The antibody fragment in this series covers a helical surface on a t-SNARE coiled-coil homology domain-containing protein from bony vertebrates. Tyrosines and aliphatic side chains offer places to pack, while asparagines, glutamines and scattered charges offer polar partners. All structures and binding effects described here are predicted by computation, and none has been measured.

The target, possibly one domain of a larger protein, is: MAELQMLLEEEIPAGKRALVESYQNLSRVAEYCENNYVQAQDKKKALEETKAYTTQSLASVAYQINALANNVLQLLDIQASQLRRMESSINHISQEKYFRLVWEALHFL

The starting heavy-chain and light-chain variable domains are: VH: QITLKESGPTLVKPTQTLTLTCTFSGFSLSFSNVLVSWIRQPPGKALEWLALIDYNDDKDNNPSLKSRLTVTKDTSKNQVVLTMTNMDPVDTATYYCARWRYSGSGDYWGQGTLVTVSS VL: DIQMTQSPSSLSTSVGDRVTITCRASQGIIFHLAWYQQKPGKAPKLLIYEADRLESGVASRFSGSGSGTDFTFTISSLQPEDVATYFCQQYQQLPLTFGQGTKLEIK

Here is the predicted structure of the unmutated complex.
Amino acid sequence: MAELQMLLEEEIPAGKRALVESYQNLSRVAEYCENNYVQAQDKKKALEETKAYTTQSLASVAYQINALANNVLQLLDIQASQLRRMESSINHISQEKYFRLVWEALHFL
Amino acid sequence: QITLKESGPTLVKPTQTLTLTCTFSGFSLSFSNVLVSWIRQPPGKALEWLALIDYNDDKDNNPSLKSRLTVTKDTSKNQVVLTMTNMDPVDTATYYCARWRYSGSGDYWGQGTLVTVSS
Amino acid sequence: DIQMTQSPSSLSTSVGDRVTITCRASQGIIFHLAWYQQKPGKAPKLLIYEADRLESGVASRFSGSGSGTDFTFTISSLQPEDVATYFCQQYQQLPLTFGQGTKLEIK
Repeated sequence: MAELQMLLEEEIPAGKRALVESYQNLSRVAEYCENNYVQAQDKKKALEETKAYTTQSLASVAYQINALANNVLQLLDIQASQLRRMESSINHISQEKYFRLVWEALHFL
Repeated sequence: QITLKESGPTLVKPTQTLTLTCTFSGFSLSFSNVLVSWIRQPPGKALEWLALIDYNDDKDNNPSLKSRLTVTKDTSKNQVVLTMTNMDPVDTATYYCARWRYSGSGDYWGQGTLVTVSS
Repeated sequence: DIQMTQSPSSLSTSVGDRVTITCRASQGIIFHLAWYQQKPGKAPKLLIYEADRLESGVASRFSGSGSGTDFTFTISSLQPEDVATYFCQQYQQLPLTFGQGTKLEIK
């Protein structure tokens, strides 16, 4: 119970916020790399830096997606367990109500 | 409220192995998608990053200390452990554990523990 | 390794004054730079991340700017509680490295 609430209210929102910031940072990296290339004296060095920064930015986004996916998978595992318990409880209640309805009907007849 | 606390010996003799434990409260290492980092600060000097462990147990150590450092994580105890071998008086410092974002900054730090290495 | 060099190493100024601290990286770090405040006997406190973004709960008088190799930290109007040492930290690549710090005092 506390685990589900922590995932829904804290960990997943934090992961989403981190991912949104990383998305916004991709635009900042692109602008930096463009300016760095245009203004560079050594265009080859600036291009190699662009390749490195692009790779690092994509790896960072991939790491954050993986972290968020882990939280979502944990959430789904907890929910699957809760749904099975709720399904079993509903079936048990339905069987008791059916038994009671049949018993009451027999007494009215 | 998130808190981190370092625990372990405050005095270590040269050549001995230092073991420090970082205990977390207010968040769970099992469900939190953050990194944990160890940093030290010699008296009156700059901070030095030691090691980092992520949620997948992937580890990185400062290359200047790489063979001396081991970082492990015990999610059931909500703890991260630093082991540093072959201690020397130059390793005297305040040792911090910190929660680290994937952006690479530390948003929550422990109070630190001063470790003195002397005979 | 990326070396972080701060300037000045110490600074003494008056309450209400504008404070400027600079940090230079030995190679480009884009904007992957954080600023920390550390008071004597305390752990660092994160103030600024991504060069110019204010950490939640931090006073708006603190700001940062810069990209590439040259970065600036500013306190718009110095307050008595701002007496501390300030560090920059790069996180473009491992090992993570910190500036040597700038000790800020009030005259």

Numbering runs sequentially along each chain. Each step mutates the baseline, meaning the best design so far, and is compared with it.

The first step, light-chain F31K, replaces a CDR-L1 phenylalanine that rests against target Asn25, Arg28 and Val29. The result is a large predicted loss, and the baseline stands. No reliable binding geometry emerges, but lysine plausibly suffers both from lacking a flat ring and from bringing positive charge near target Arg28.

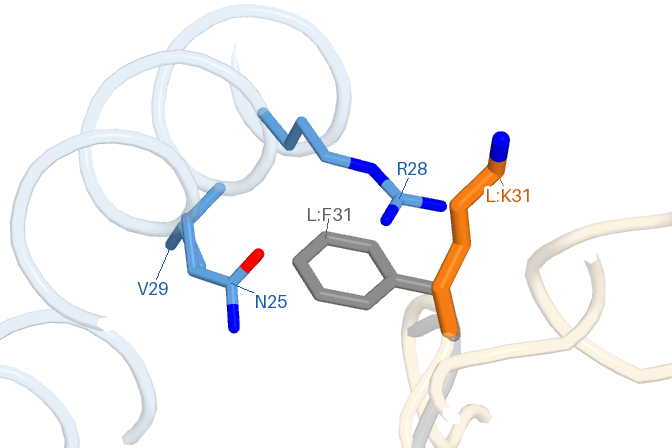
Light-chain F31K is overlaid on the baseline pose, with the old side chain gray, the new one orange, and target Asn25, Arg28 and Val29 blue. Each close-up shows one of several predicted models, with close polar atoms joined by dashes; the text follows the consensus of the predictions, so the two can differ.

The next step pairs heavy-chain F31I with light-chain R53N. This phenylalanine lies against target Glu3, Met6, Leu7, Glu11 and Gln74, while the arginine hydrogen-bonds to target Asn25 near the like charge of Arg28. The pair is predicted to be neutral and is not kept. Isoleucine retains target Glu3, Leu7 and Glu11, and asparagine only grazes Arg28. The binder shifts, letting heavy-chain Asp54 pack against and hydrogen-bond to target Tyr63, which may offset the lost contacts.

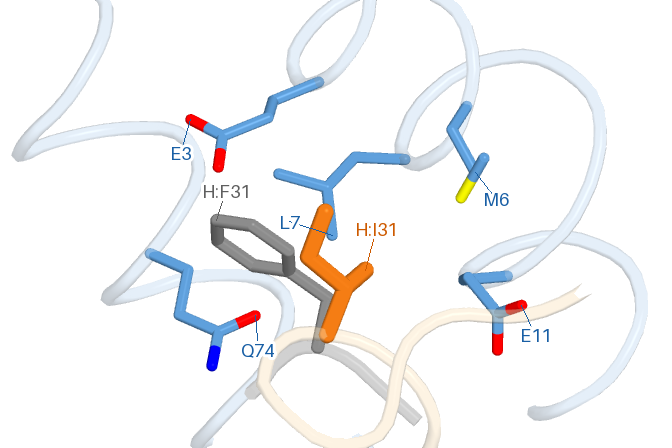
Heavy-chain F31I is shown with target Glu3, Met6, Leu7, Glu11 and Gln74.

Light-chain F31Q substitutes an uncharged amide for the ring on target Asn25, Arg28 and Val29. Predicted affinity is much lower, so phenylalanine stays. The complex cannot be modelled confidently, but the outcome suggests that charge alone does not explain lysine's effect.

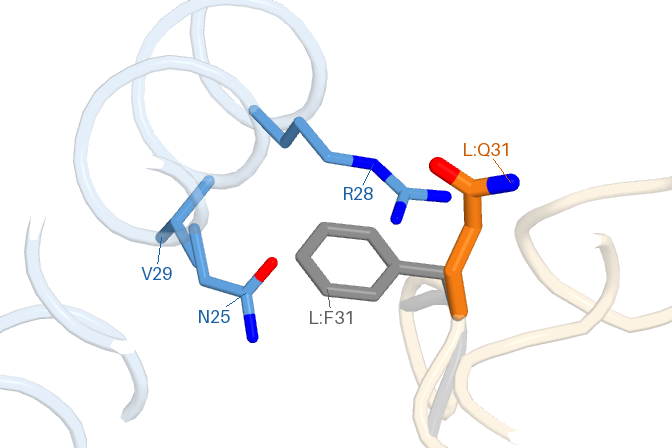
Light-chain F31Q is overlaid on the baseline pose beside target Asn25, Arg28 and Val29.

Light-chain F31G removes the side chain from the same patch altogether. This is predicted to be strongly deleterious and is set aside. The binder's placement is uncertain; lost packing and a more flexible loop are both possible causes.

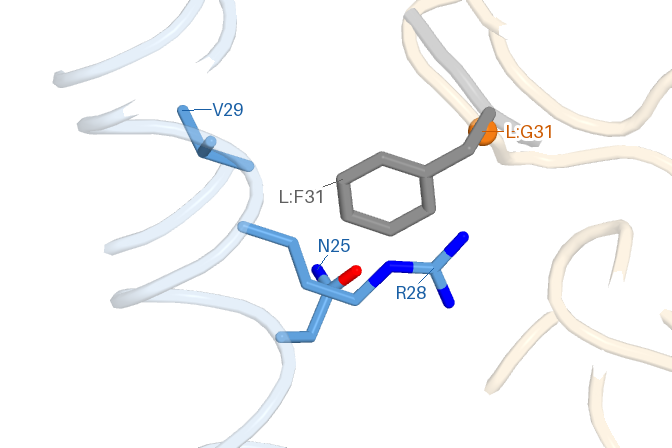
Light-chain F31G appears with target Asn25, Arg28 and Val29.

In CDR-H2, heavy-chain Y55T replaces a tyrosine that hydrogen-bonds to target Asn66. Predicted affinity is essentially unchanged, and the baseline remains. Threonine makes no lasting contact. Elsewhere, light-chain Arg53 settles against target Glu21 and light-chain Ser67 leaves target Tyr32. The tyrosine's bond appears dispensable or readily compensated.

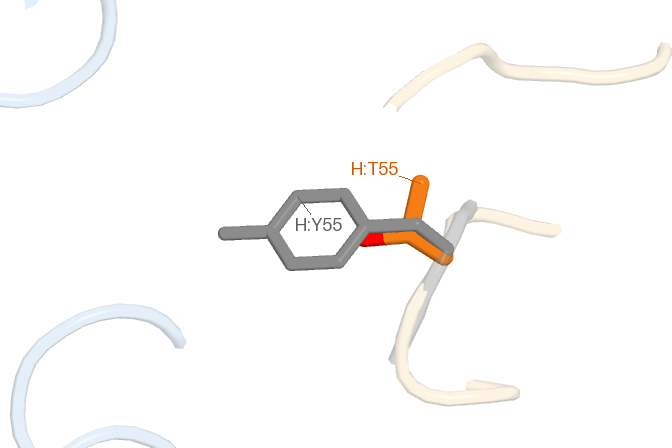
Heavy-chain Y55T is shown with the old binder overlaid on the new pose and no target residue near enough to draw.

Heavy-chain N56S alters the neighbouring asparagine, which has no persistent target contact. The mutation is predicted to be neutral and is not retained. Serine is equally unengaged, which probably explains the indifference.

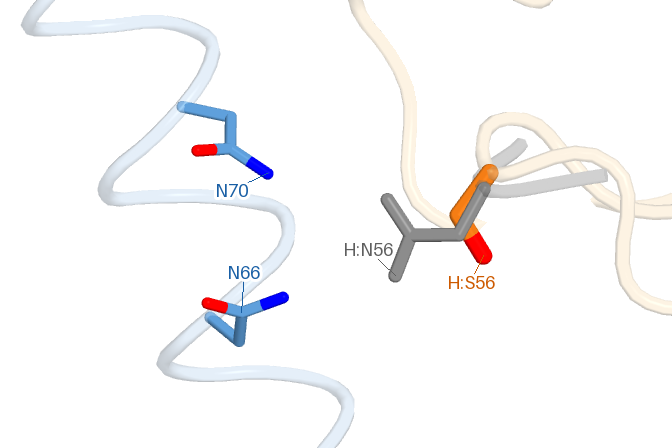
Heavy-chain N56S is shown with target Asn66 and Asn70.

Light-chain F31W and Q92N together enlarge the ring on target Asn25, Arg28 and Val29 and shorten a CDR-L3 glutamine that hydrogen-bonds to target Gln56. A predicted loss leaves the baseline in place. There is no dependable structure to inspect. Tryptophan may partly stand in for phenylalanine, though the effects of the two mutations cannot be separated.

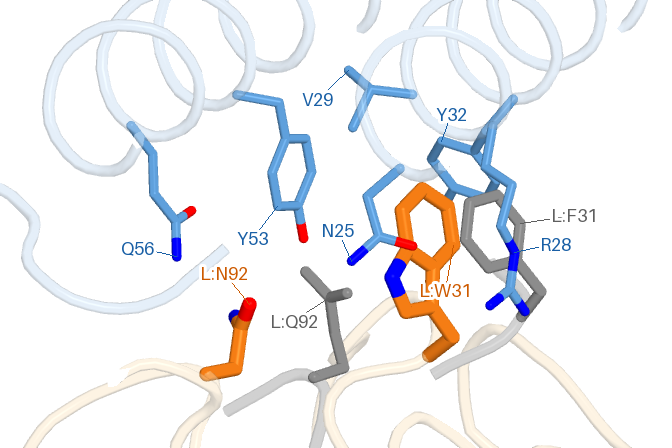
Light-chain F31W and Q92N appear with target Asn25, Arg28, Val29, Tyr32, Tyr53 and Gln56.

Heavy-chain S30Q, at a serine with a backbone hydrogen bond to target Gln74, accompanies light-chain F31D, at the ring covering target Asn25, Arg28 and Val29. Predicted affinity falls sharply, and neither is kept. The geometry is unresolved, but an acid near target Arg28 seems a poor substitute for the ring; the heavy-chain mutation's share is unknown.

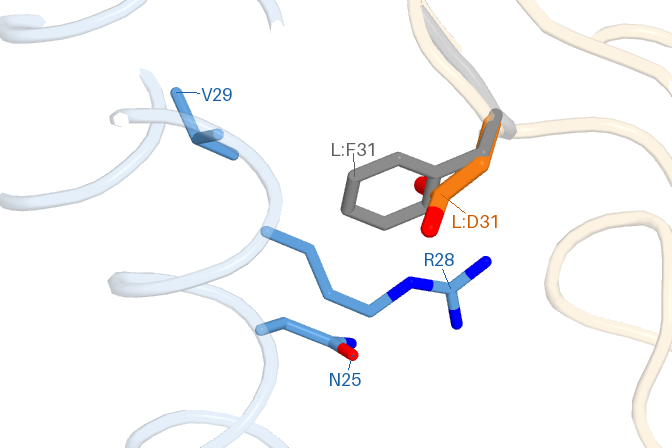
Light-chain F31D is overlaid on the baseline pose beside target Asn25, Arg28 and Val29.

Light-chain I30D and R53Q replace an isoleucine packed against target Tyr32 and Tyr53 and the arginine bonded to target Asn25. The pair brings a large predicted loss and is dropped. No convincing complex is obtained. Since the arginine was replaced earlier without net cost, the likelier cause is a charge placed against the tyrosines.

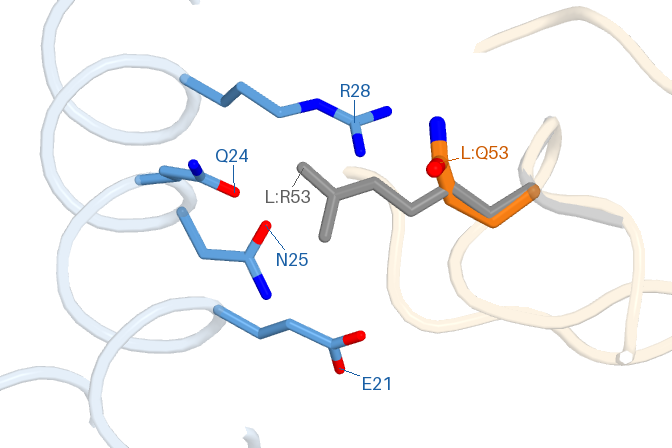
Light-chain R53Q is overlaid on the baseline pose beside target Glu21, Gln24, Asn25 and Arg28.

Another step combines heavy-chain Y102E with light-chain H32N. The CDR-H3 tyrosine leans on target Tyr63 and Gln64, whereas the histidine has no stable partner on the target. Predicted affinity is much higher, and both mutations enter the baseline. Glutamate hydrogen-bonds to target Ser60 and Gln64 while packing against Ser60 and Tyr63. Light-chain Asn32 remains unengaged, and light-chain Arg53 gains packing with target Glu21. A carboxylate probably suits the hydroxyl and amide donors here, although an indirect contribution from light-chain H32N cannot be excluded.

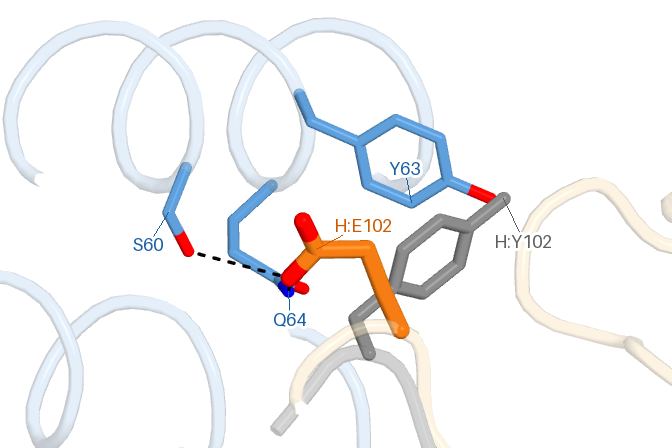
Heavy-chain Y102E is shown with target Ser60, Tyr63 and Gln64.

Heavy-chain F27V and E102D shrink a phenylalanine that brushes target Met6 and Glu11 and the glutamate bridging target Ser60 and Gln64. They are predicted to be deleterious and are not adopted. Valine packs against target Glu11, while aspartate keeps only the bond to Gln64. Heavy-chain Ser32 and Asn33 gain bonds to the target backbone at Ala67 and Glu11, respectively. Insufficient reach of the shorter acid is a plausible explanation.

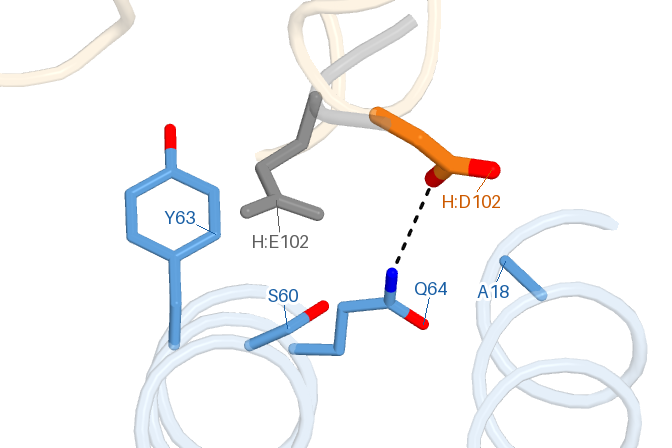
Heavy-chain E102D appears with target Ala18, Ser60, Tyr63 and Gln64.

Light-chain F31Q and Q92N now change the ring on target Asn25, Arg28 and Val29 and the amide bonded to target Gln56. The predicted loss is large, so the baseline holds. The binder cannot be placed reliably, echoing light-chain F31Q alone and suggesting that the ring is still needed.

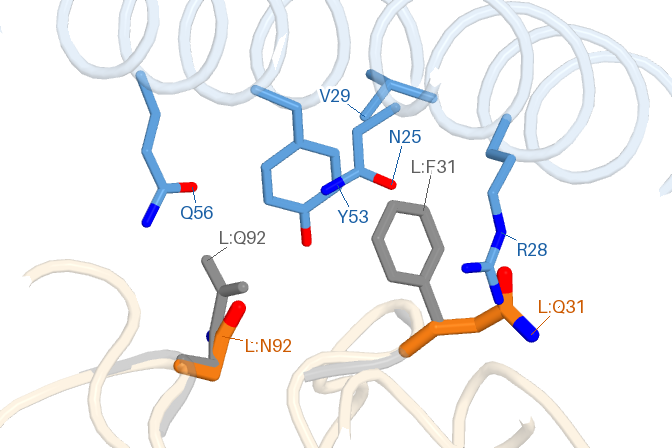
Light-chain F31Q and Q92N are overlaid on the baseline pose beside target Asn25, Arg28, Val29, Tyr53 and Gln56.

In CDR-L2, light-chain E50S and R53P replace residues that each hydrogen-bond to target Asn25. The glutamate also has a backbone bond with target Arg28, and the arginine packs against and forms a salt bridge with target Glu21. Predicted affinity is lower, and the pair is discarded. Serine keeps the backbone bond, but proline merely skims target Arg28. Light-chain Tyr49 loses target Glu21 and light-chain Asp52 loses its salt bridge to target Arg28, although heavy-chain Tyr55 gains contact with target Ala67. The loop's polar contacts seem to depend on one another.

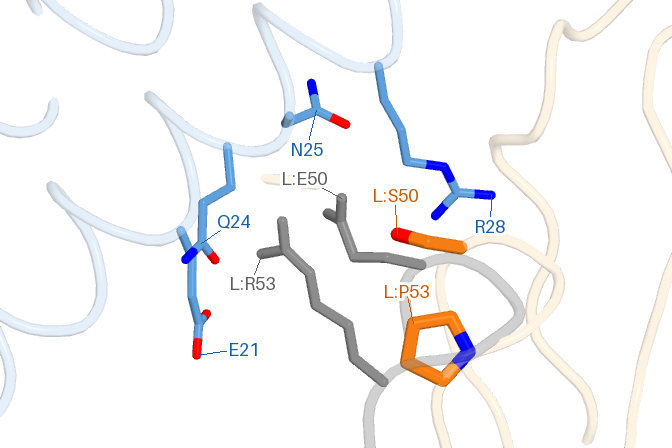
Light-chain E50S and R53P are shown with target Glu21, Gln24, Asn25 and Arg28.

Heavy-chain N33L and Y55W replace an asparagine hydrogen-bonded to target Glu11 and Asn71 and a tyrosine that now touches target Tyr63 while bonding to Asn66. The outcome is a predicted loss, with no change of baseline. Leucine packs against target Ala67, Asn70 and Asn71. Tryptophan bonds to target Tyr63 and covers it along with Asn66, Ala67 and Asn70. The extra packing may fail to repay the burial of polar amides.

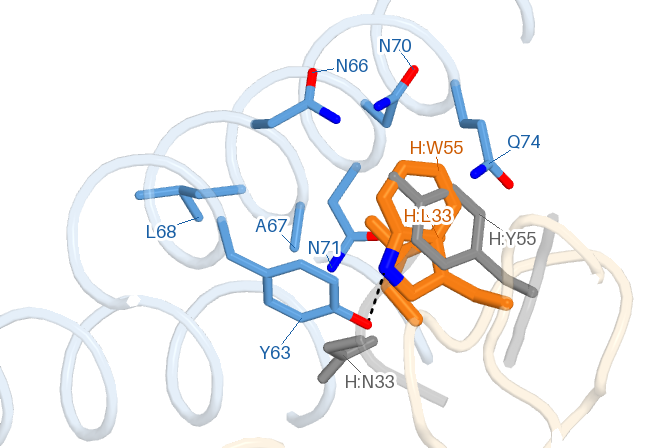
Heavy-chain N33L and Y55W appear with target Tyr63, Asn66, Ala67, Leu68, Asn70, Asn71 and Gln74.

Light-chain I30L and E50D alter the isoleucine on target Tyr32 and Tyr53 and the glutamate bonded to target Asn25 and Arg28. The combination is predicted to be beneficial and becomes the baseline. Leucine keeps the tyrosines and reaches target Val29, while aspartate preserves the bonds despite lying near the like charge of target Glu21. Target Tyr53 also gains a backbone hydrogen bond with light-chain Gly28 and packing from light-chain Gln92. A closer fit around that tyrosine may be responsible, but neither mutation is tested alone.

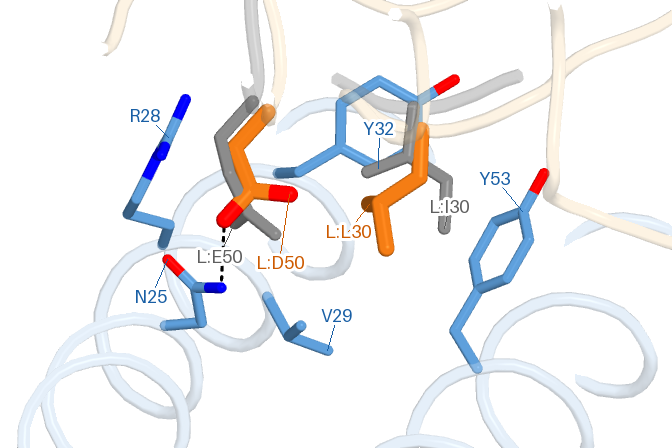
Light-chain I30L and E50D are shown with target Asn25, Arg28, Val29, Tyr32 and Tyr53.

Heavy-chain E102R reverses the charge of the residue engaging target Ser60, Tyr63 and Gln64. Predicted affinity drops, and glutamate stays. Arginine bonds to and packs against target Tyr63 alone. Heavy-chain Ser30 and Ser32 lose their bonds to target Gln74 and Asn71, and light-chain Gln92 leaves target Tyr53. This site apparently prefers an acceptor of glutamate's length to a long donor.

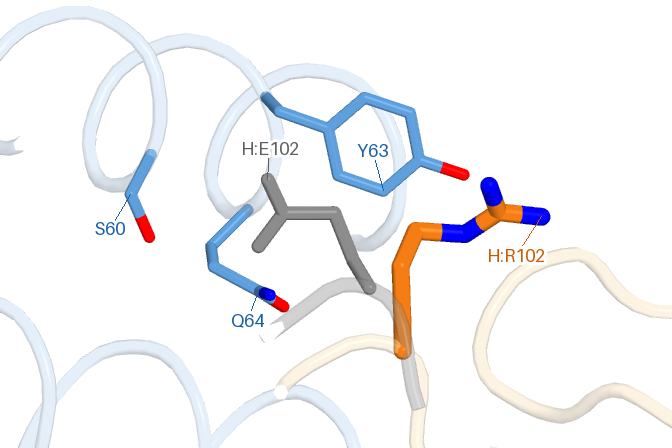
Heavy-chain E102R appears with target Ser60, Tyr63 and Gln64.

Heavy-chain N33G removes a CDR-H1 side chain that, in this baseline, hydrogen-bonds to target Asn71. It gives a predicted gain and is carried forward. Glycine makes only glancing contact with target Tyr63 and Ala67, so the contacts do not explain the result. Relief of crowding is possible and would fit the earlier outcome involving leucine.

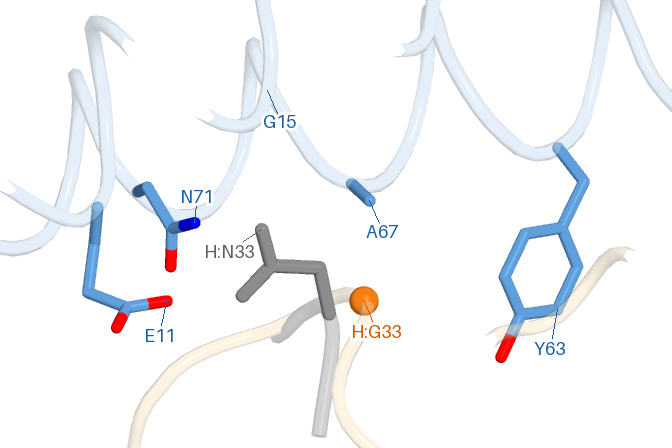
Heavy-chain N33G is shown with target Glu11, Gly15, Tyr63, Ala67 and Asn71.

The best design overall carries heavy-chain N33G and Y102E with light-chain I30L, H32N and E50D. Its interface is confidently modelled, and its predicted affinity is much higher than that of the start. Its sequence is: VH: QITLKESGPTLVKPTQTLTLTCTFSGFSLSFSGVLVSWIRQPPGKALEWLALIDYNDDKDNNPSLKSRLTVTKDTSKNQVVLTMTNMDPVDTATYYCARWRESGSGDYWGQGTLVTVSS VL: DIQMTQSPSSLSTSVGDRVTITCRASQGILFNLAWYQQKPGKAPKLLIYDADRLESGVASRFSGSGSGTDFTFTISSLQPEDVATYFCQQYQQLPLTFGQGTKLEIK

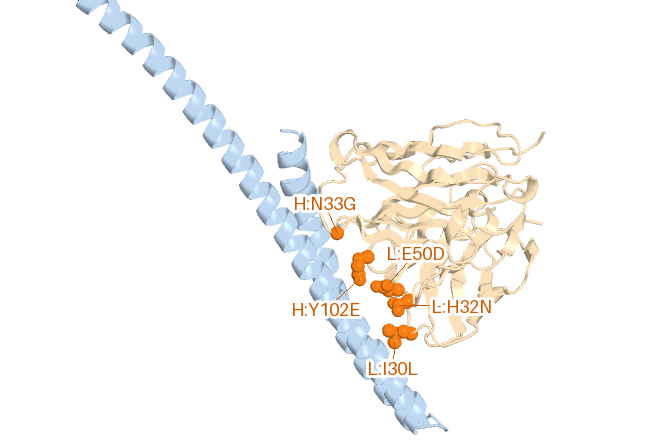
The whole final complex shows the target in pale blue, the binder in pale orange, and side chains that differ from the start as orange spheres.

Against this target, the predictions favor phenylalanine at light-chain position 31, covering target Asn25, Arg28 and Val29, and an aliphatic neighbour such as light-chain Leu30 against target Tyr32 and Tyr53. They also favor a polar network from light-chain Tyr49, Asp50, Asp52 and Arg53 to target Glu21, Asn25 and Arg28. The preferred heavy-chain residues are Glu102, reaching both target Ser60 and Gln64, and Gly33. Heavy-chain Phe31 supplies hydrophobic packing near target Leu7, where isoleucine also seems tolerated, and heavy-chain positions 55 and 56 accept small polar residues. The predictions disfavor replacing the light-chain phenylalanine or reversing the charge at heavy-chain position 102. With less certainty, because the mutations come in pairs, they also disfavor an acid at light-chain position 30, proline in CDR-L2, a shorter acid at heavy-chain position 102, and added hydrophobic bulk at heavy-chain positions 33 and 55.